Minibinder design against Redox-active disulfide protein 2

The chemical problem at this site is to cover exposed hydrophobic side chains while accommodating the charged groups, small polar residues and loop backbone around them. The target is Redox-active disulfide protein 2 from Planctomycetia, possibly a single domain of it, and the binder is a helical minibinder of 94 residues. All structures and effects on binding described here are computed, not measured.

Target sequence: MAKIQVLGTGCSKCGYLLKNAEAVVEERQAGDTVEKVDDIMEVLEFNPSALPALAIDGKVVSVGTVPSPTEIHQLIDQSNQRENL

Starting binder: GEEFDEENYARVLESLKNFAKRMEELLNRSSDPKIRRLAEKARDMAEKLIDMLQRMREAAGSGGSEDEEEIMELMAQAQKFMAKIMKKIEKMMS

Binder helix 2 initially lies along the target's Ile40, Met41, Leu44 and the loop from Pro48 to Leu51. Helix 3 reaches the target's Thr9 to Lys13, as well as Ile40 and Met41. Every mutation is in the binder, and each trial is built on and compared with the incumbent, the best design so far.

Trial 1. Mutations p.Lys48Asn, p.Glu69Asp and p.Glu73His come together. Lys48 rests on target Leu44 and hydrogen-bonds to its backbone, Glu69 meets target Cys11 and hydrogen-bonds to Ser12, and Glu73 lies against target Thr9. Predicted affinity is lower. Asn48 and His73 only graze the target, and Asp69 keeps no stable contact. The lost hydrogen bonds may account for the decline.

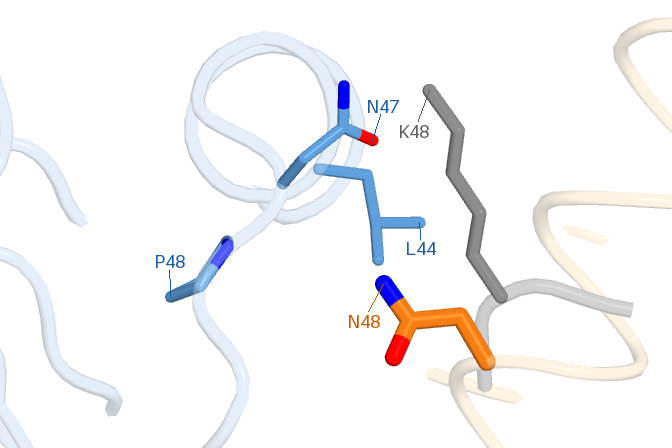
The p.Lys48Asn mutation beside target Leu44, Asn47 and Pro48, with the old side chain gray, the new one orange and target residues blue. In every panel, a dashed line is a polar contact in that particular model; the text follows the consensus of the predictions, so the two can differ.

Trial 2. Here p.Met45Trp replaces a residue lying on target Met41 and Leu44, and p.Glu70Gln one lying on target Cys11 and Lys13. The variant ranks lower. Trp45 adds contact with target Glu45, but Gln70 loses Lys13 and binder Met52 leaves target Pro48. The bulky indole may displace helix 2, or removing a negative charge near Lys13 may be costly when nothing compensates.

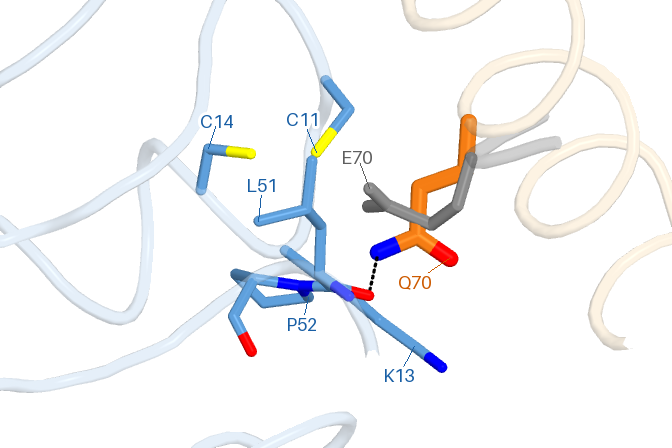
The p.Glu70Gln mutation with target Cys11, Lys13, Cys14, Leu51 and Pro52.

Trial 3. The same residues, Met45 on target Met41 and Leu44 and Glu70 on target Cys11 and Lys13, undergo p.Met45Gly and p.Glu70Val. Predicted affinity increases, and this becomes the incumbent. Gly45 only skims Leu44, while Val70 keeps both partners and adds target Leu51. Binder Met52 gains target Ala50, Glu66 reaches Lys13, and Glu69 bonds to the Ser12 backbone, although the salt bridge from binder Lys41 to target Glu45 disappears. Smaller side chains plausibly let both helices settle, with valine suiting its largely nonpolar surroundings.

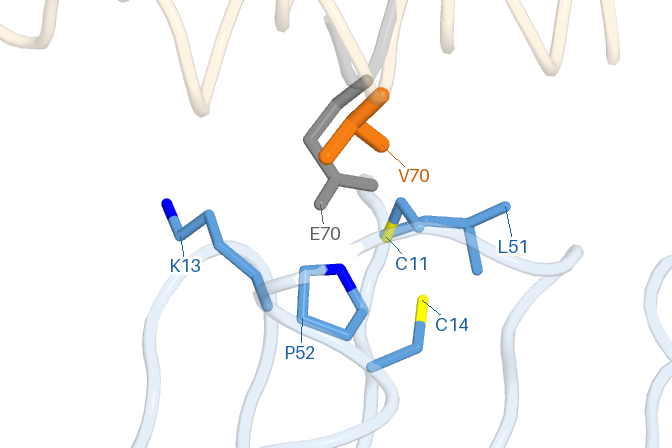
The p.Glu70Val mutation with target Cys11, Lys13, Cys14, Leu51 and Pro52.

Trial 4. Mutations p.Glu69Tyr and p.Val70Phe alter the glutamate bonded to target Ser12 and the valine against target Cys11, Lys13 and Leu51. Predicted affinity is much lower. Both rings lie on Lys13, with Phe70 also reaching target Pro52 and Gly64. Contacts with Cys11 and Ser12 vanish at these positions, and binder Leu49 leaves target Ile40. The rings seem too large to preserve the original seating.

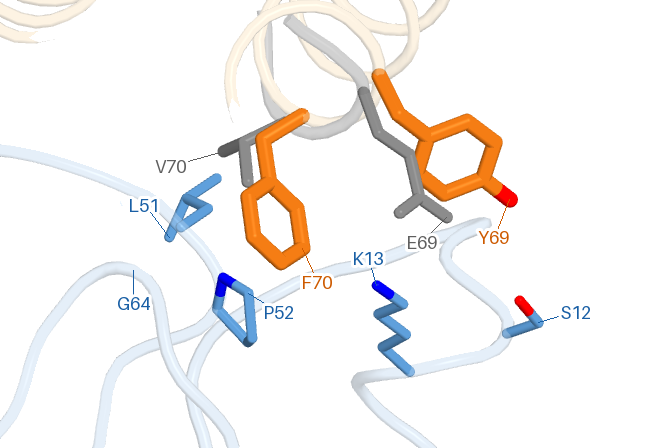
The p.Val70Phe and p.Glu69Tyr mutations near target Ser12, Lys13, Leu51, Pro52 and Gly64, with the old binder laid onto the new pose.

Trial 5. Lys48, resting on target Leu44, and Glu66, against target Lys13, change through p.Lys48Asp and p.Glu66Ala. The pair is predicted to destabilize the complex strongly. Asp48 hardly reaches Leu44, and Ala66 has no lasting partner. A carboxylate is probably a poor neighbor for leucine, and alanine cannot complement the charge of Lys13.

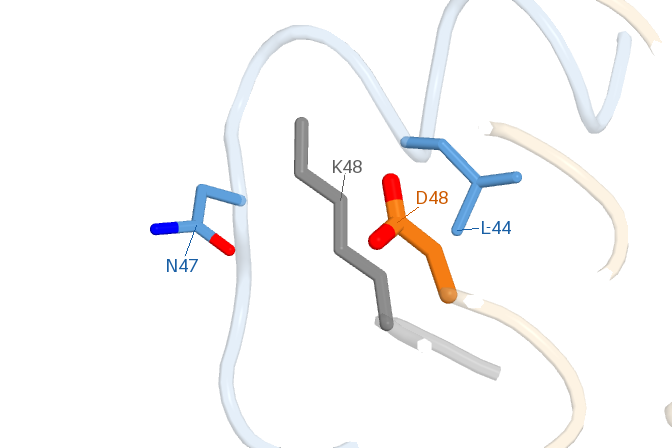
The p.Lys48Asp mutation beside target Leu44 and Asn47.

Trial 6. This trial combines p.Glu66Asp, p.Gln77Ala and p.Lys84Arg. Glu66 touches target Lys13, Gln77 lies on target Thr9 and Ile40, and Lys84 brushes target Met41. The design ranks higher and takes over as incumbent. Asp66 and Ala77 retain their partners, while Arg84 forms a salt bridge with target Asp39. Binder Lys41 regains its bridge to Glu45, and Val70 adds target Pro52. The new ion pair and a closer fit around alanine are both plausible contributors.

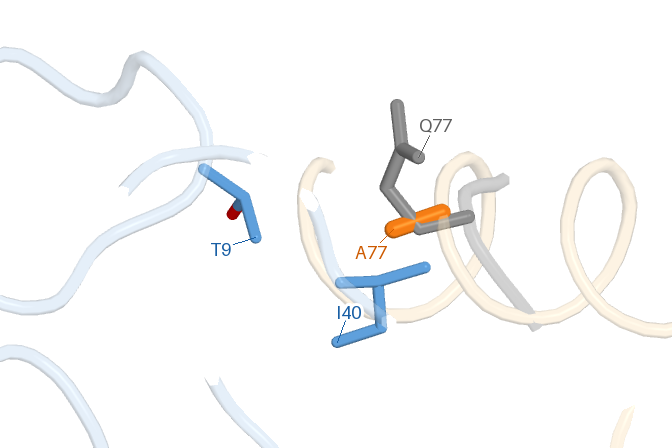
The p.Gln77Ala mutation with target Thr9 and Ile40.

Trial 7. Gly45 skims target Leu44, and Leu49 covers target Ile40 and Leu44; the mutations are p.Gly45Ala and p.Leu49Lys. Predicted affinity decreases sharply. No reliable binding arrangement emerges, so new contacts cannot be assigned. Burying a charge against hydrophobic side chains is a likely problem, though alanine is not tested alone.

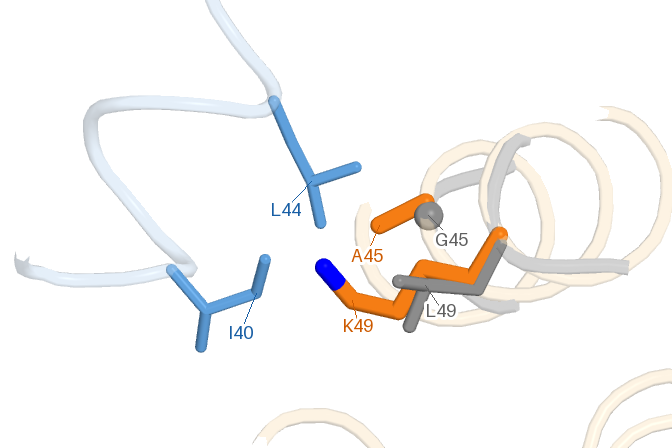
The p.Leu49Lys and p.Gly45Ala mutations near target Ile40 and Leu44, with the variant laid onto the earlier design's pose.

Trial 8. Mutations p.Gly45Ile and p.Leu49Val again change the glycine near target Leu44 and the leucine on target Ile40 and Leu44. The result ranks far lower. Ile45 contacts target Met41 and Leu44, but Val49 reaches only Ile40, and binder Met56, Val70 and Ala77 all lose contacts. Hydrophobicity alone appears insufficient: shifting bulk from position 49 to 45 may tilt the binder.

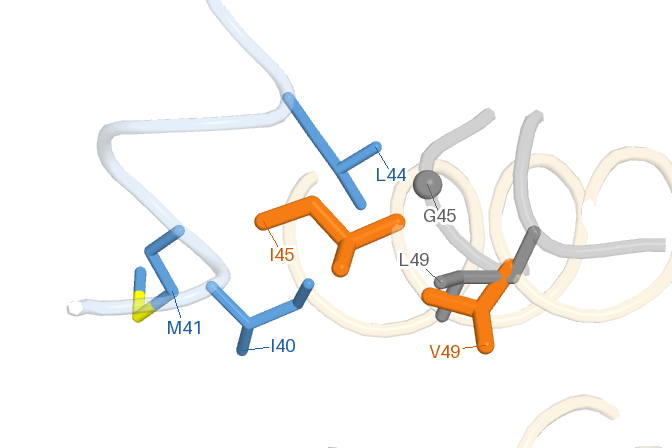
The p.Leu49Val and p.Gly45Ile mutations with target Ile40, Met41 and Leu44.

Trial 9. The mutations are p.Met52Phe, p.Glu69Gln and p.Ile85Val. Met52 lies along target Pro48 to Ala50, Glu69 holds target Cys11 and Ser12, and Ile85 touches target Met41. Predicted affinity drops steeply. Phe52 extends to target Leu44 and Leu51, but Gln69 and Val85 lose their hold, and binder Val70 leaves Cys11. The rigid ring may gain local contact at the expense of the wider fit.

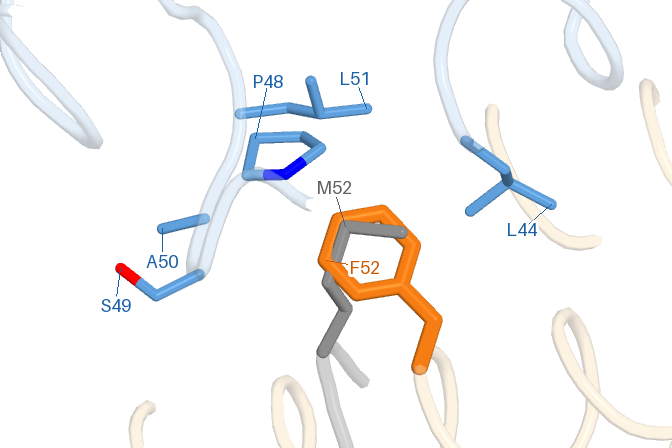
The p.Met52Phe mutation with target Leu44 and Pro48 to Leu51.

Trial 10. Two acids are shortened by p.Glu69Asp and p.Glu73Asp. Both touch target Cys11, and Glu69 also bonds to the side chain and backbone of target Ser12. The changes are predicted to destabilize the complex. Asp73 gains a hydrogen bond to the Cys11 backbone, while Asp69 disengages. The new bond apparently does not make up for losing Ser12.

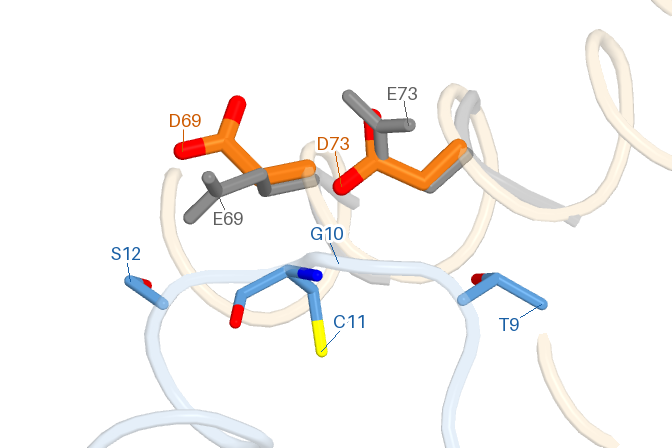
The p.Glu73Asp and p.Glu69Asp mutations with target Thr9, Gly10, Cys11 and Ser12.

Trial 11. Mutations p.Met52Ser and p.Arg55Val replace the methionine along target Pro48 to Ala50 and an arginine grazing target Ser49. Predicted affinity is far lower, and the model cannot place the binder with confidence. Small, polar serine probably leaves the loop uncovered, although valine may share the blame.

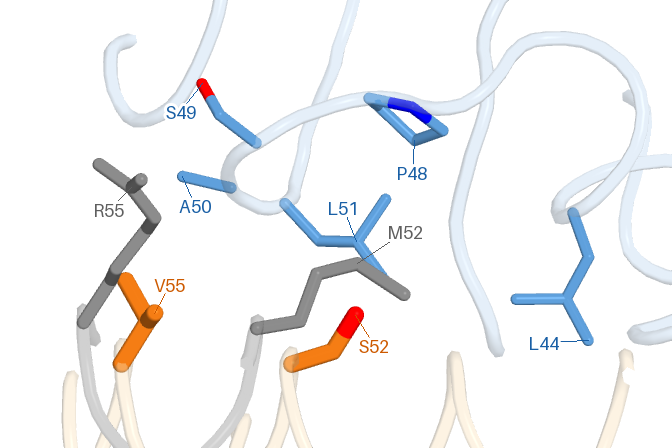
The p.Met52Ser and p.Arg55Val mutations with target Leu44 and Pro48 to Leu51.

Trial 12. Leu49, on target Ile40 and Leu44, and Arg55, just reaching target Ser49, undergo p.Leu49Phe and p.Arg55Tyr. This design ranks much lower. Phe49 keeps both partners and Tyr55 meets target Ala50, but binder Lys41 loses its salt bridge, Met56 leaves target Leu51, and Glu69 leaves Cys11. Added bulk may be wedging the surfaces apart.

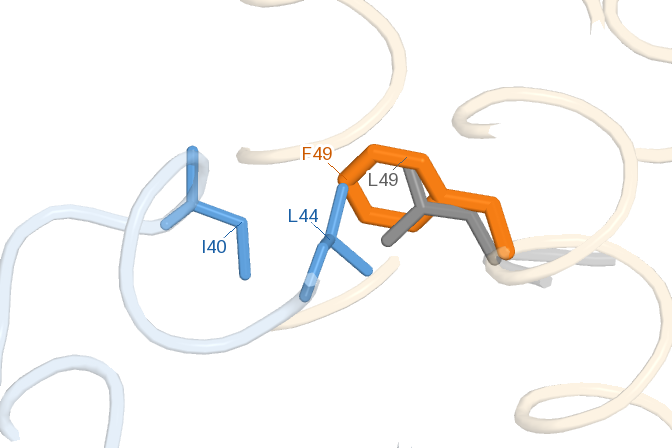
The p.Leu49Phe mutation with target Ile40 and Leu44.

Trial 13. Mutations p.Lys48Asn and p.Glu73His act on a lysine now only brushing target Leu44 and Asn47 and a glutamate against target Cys11. Predicted affinity is higher, making this the incumbent. Asn48 settles on Leu44 and Asn47 and hydrogen-bonds to the target's Pro48 backbone, while His73 spans target Thr9, Gly10 and Cys11. A neutral amide and a flat ring seem suited to these loops. Both also appear in trial 1, so the different outcome may reflect keeping Glu69, the mutations adopted since, or both.

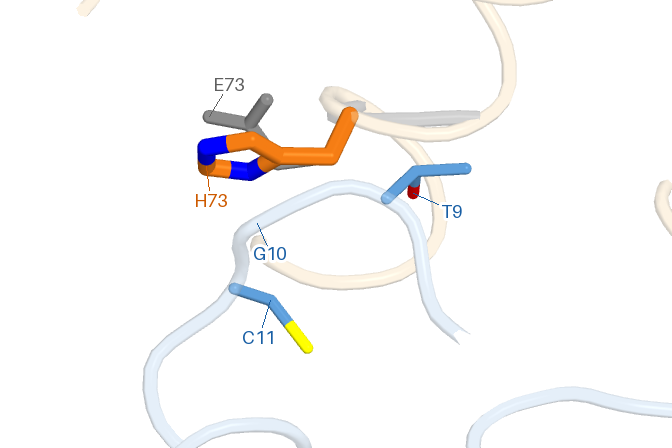
The p.Glu73His mutation with target Thr9, Gly10 and Cys11.

Trial 14. The mutations p.Gly1Ser and p.Leu13Ile, at the binder's N terminus and in helix 1, replace residues with no regular target contact. Predicted affinity is essentially unchanged, and the incumbent stays. Neither new residue engages the target, which probably explains the result, although binder His73 gains a backbone bond to target Thr9 and Leu74 meets target Leu51.

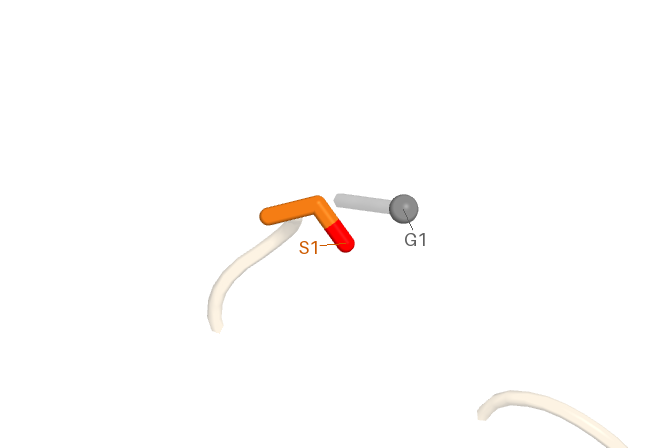
The p.Gly1Ser mutation, with the old binder laid onto the new pose and no target residue close enough to draw.

Trial 15. Here p.Lys34Glu changes a helix 2 residue outside the interface, and p.Glu69Asp shortens the acid holding target Cys11 and Ser12. The variant ranks about level with the incumbent, which is retained. Glu34 makes no lasting contact. Unlike in trials 1 and 10, Asp69 keeps Cys11 and the bond to the Ser12 backbone, suggesting that aspartate suffices when it can reach.

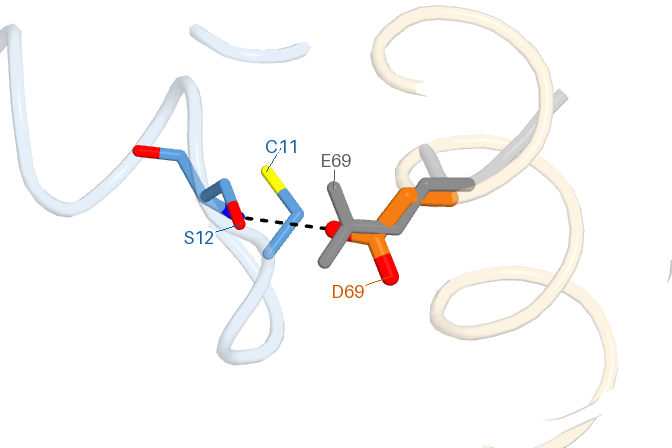
The p.Glu69Asp mutation with target Cys11 and Ser12.

Trial 16. Mutations p.Gly45Gln and p.Leu49Glu replace the glycine beside target Leu44 and the leucine over target Ile40 and Leu44. Predicted affinity decreases greatly, and no dependable model of the complex results. As with lysine in trial 7, a charge at position 49 probably conflicts with the hydrophobic patch, and glutamine may add crowding.

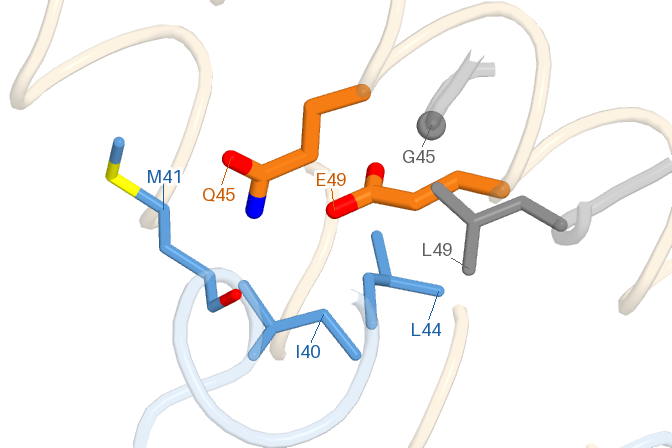
The p.Leu49Glu and p.Gly45Gln mutations with target Ile40, Met41 and Leu44.

The best design overall comes from trial 13. It carries p.Met45Gly, p.Lys48Asn, p.Glu66Asp, p.Glu70Val, p.Glu73His, p.Gln77Ala and p.Lys84Arg, ranks far higher than the start, and has a confidently predicted interface.

Final binder: GEEFDEENYARVLESLKNFAKRMEELLNRSSDPKIRRLAEKARDGAENLIDMLQRMREAAGSGGSDDEEVIMHLMAAAQKFMARIMKKIEKMMS

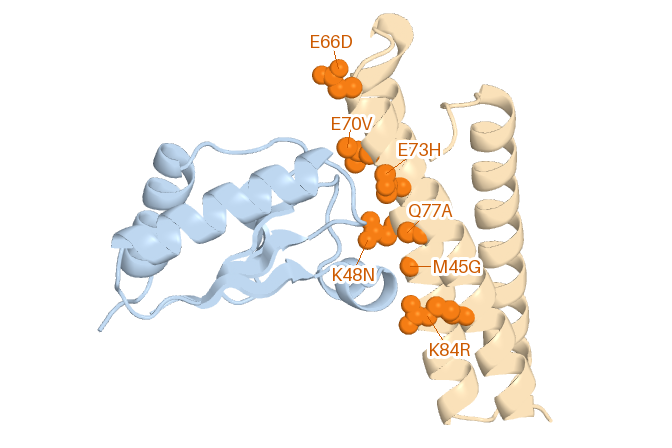
The whole final complex, with the target pale blue, the binder pale orange and side chains that differ from the start as orange spheres.

The predictions favor a closely fitted nonpolar center, though the mutations come in groups and individual contributions remain inferences. Binder Leu49 covers target Ile40 and Leu44, flexible Met52 follows target Pro48 to Leu51, and Phe81 and Ile85 meet target Met41. Small residues are preferred nearby: glycine at binder position 45, alanine at 77, and valine at 70 against target Cys11, Leu51 and Pro52.

Around that center, the predictions favor binder Asn48 at the target's Pro48 backbone, His73 along target Thr9 to Cys11, and an acid at position 69 that reaches target Ser12, most consistently glutamate. Binder Lys41, Asp67 and Arg84 pair with target Glu45, Lys13 and Asp39, respectively. The predictions argue against charge at binder position 49, aspartate at 48, serine at 52, and aromatic rings at 45, 49, 52, 55, 69 or 70, where new local contacts tend to come with losses elsewhere.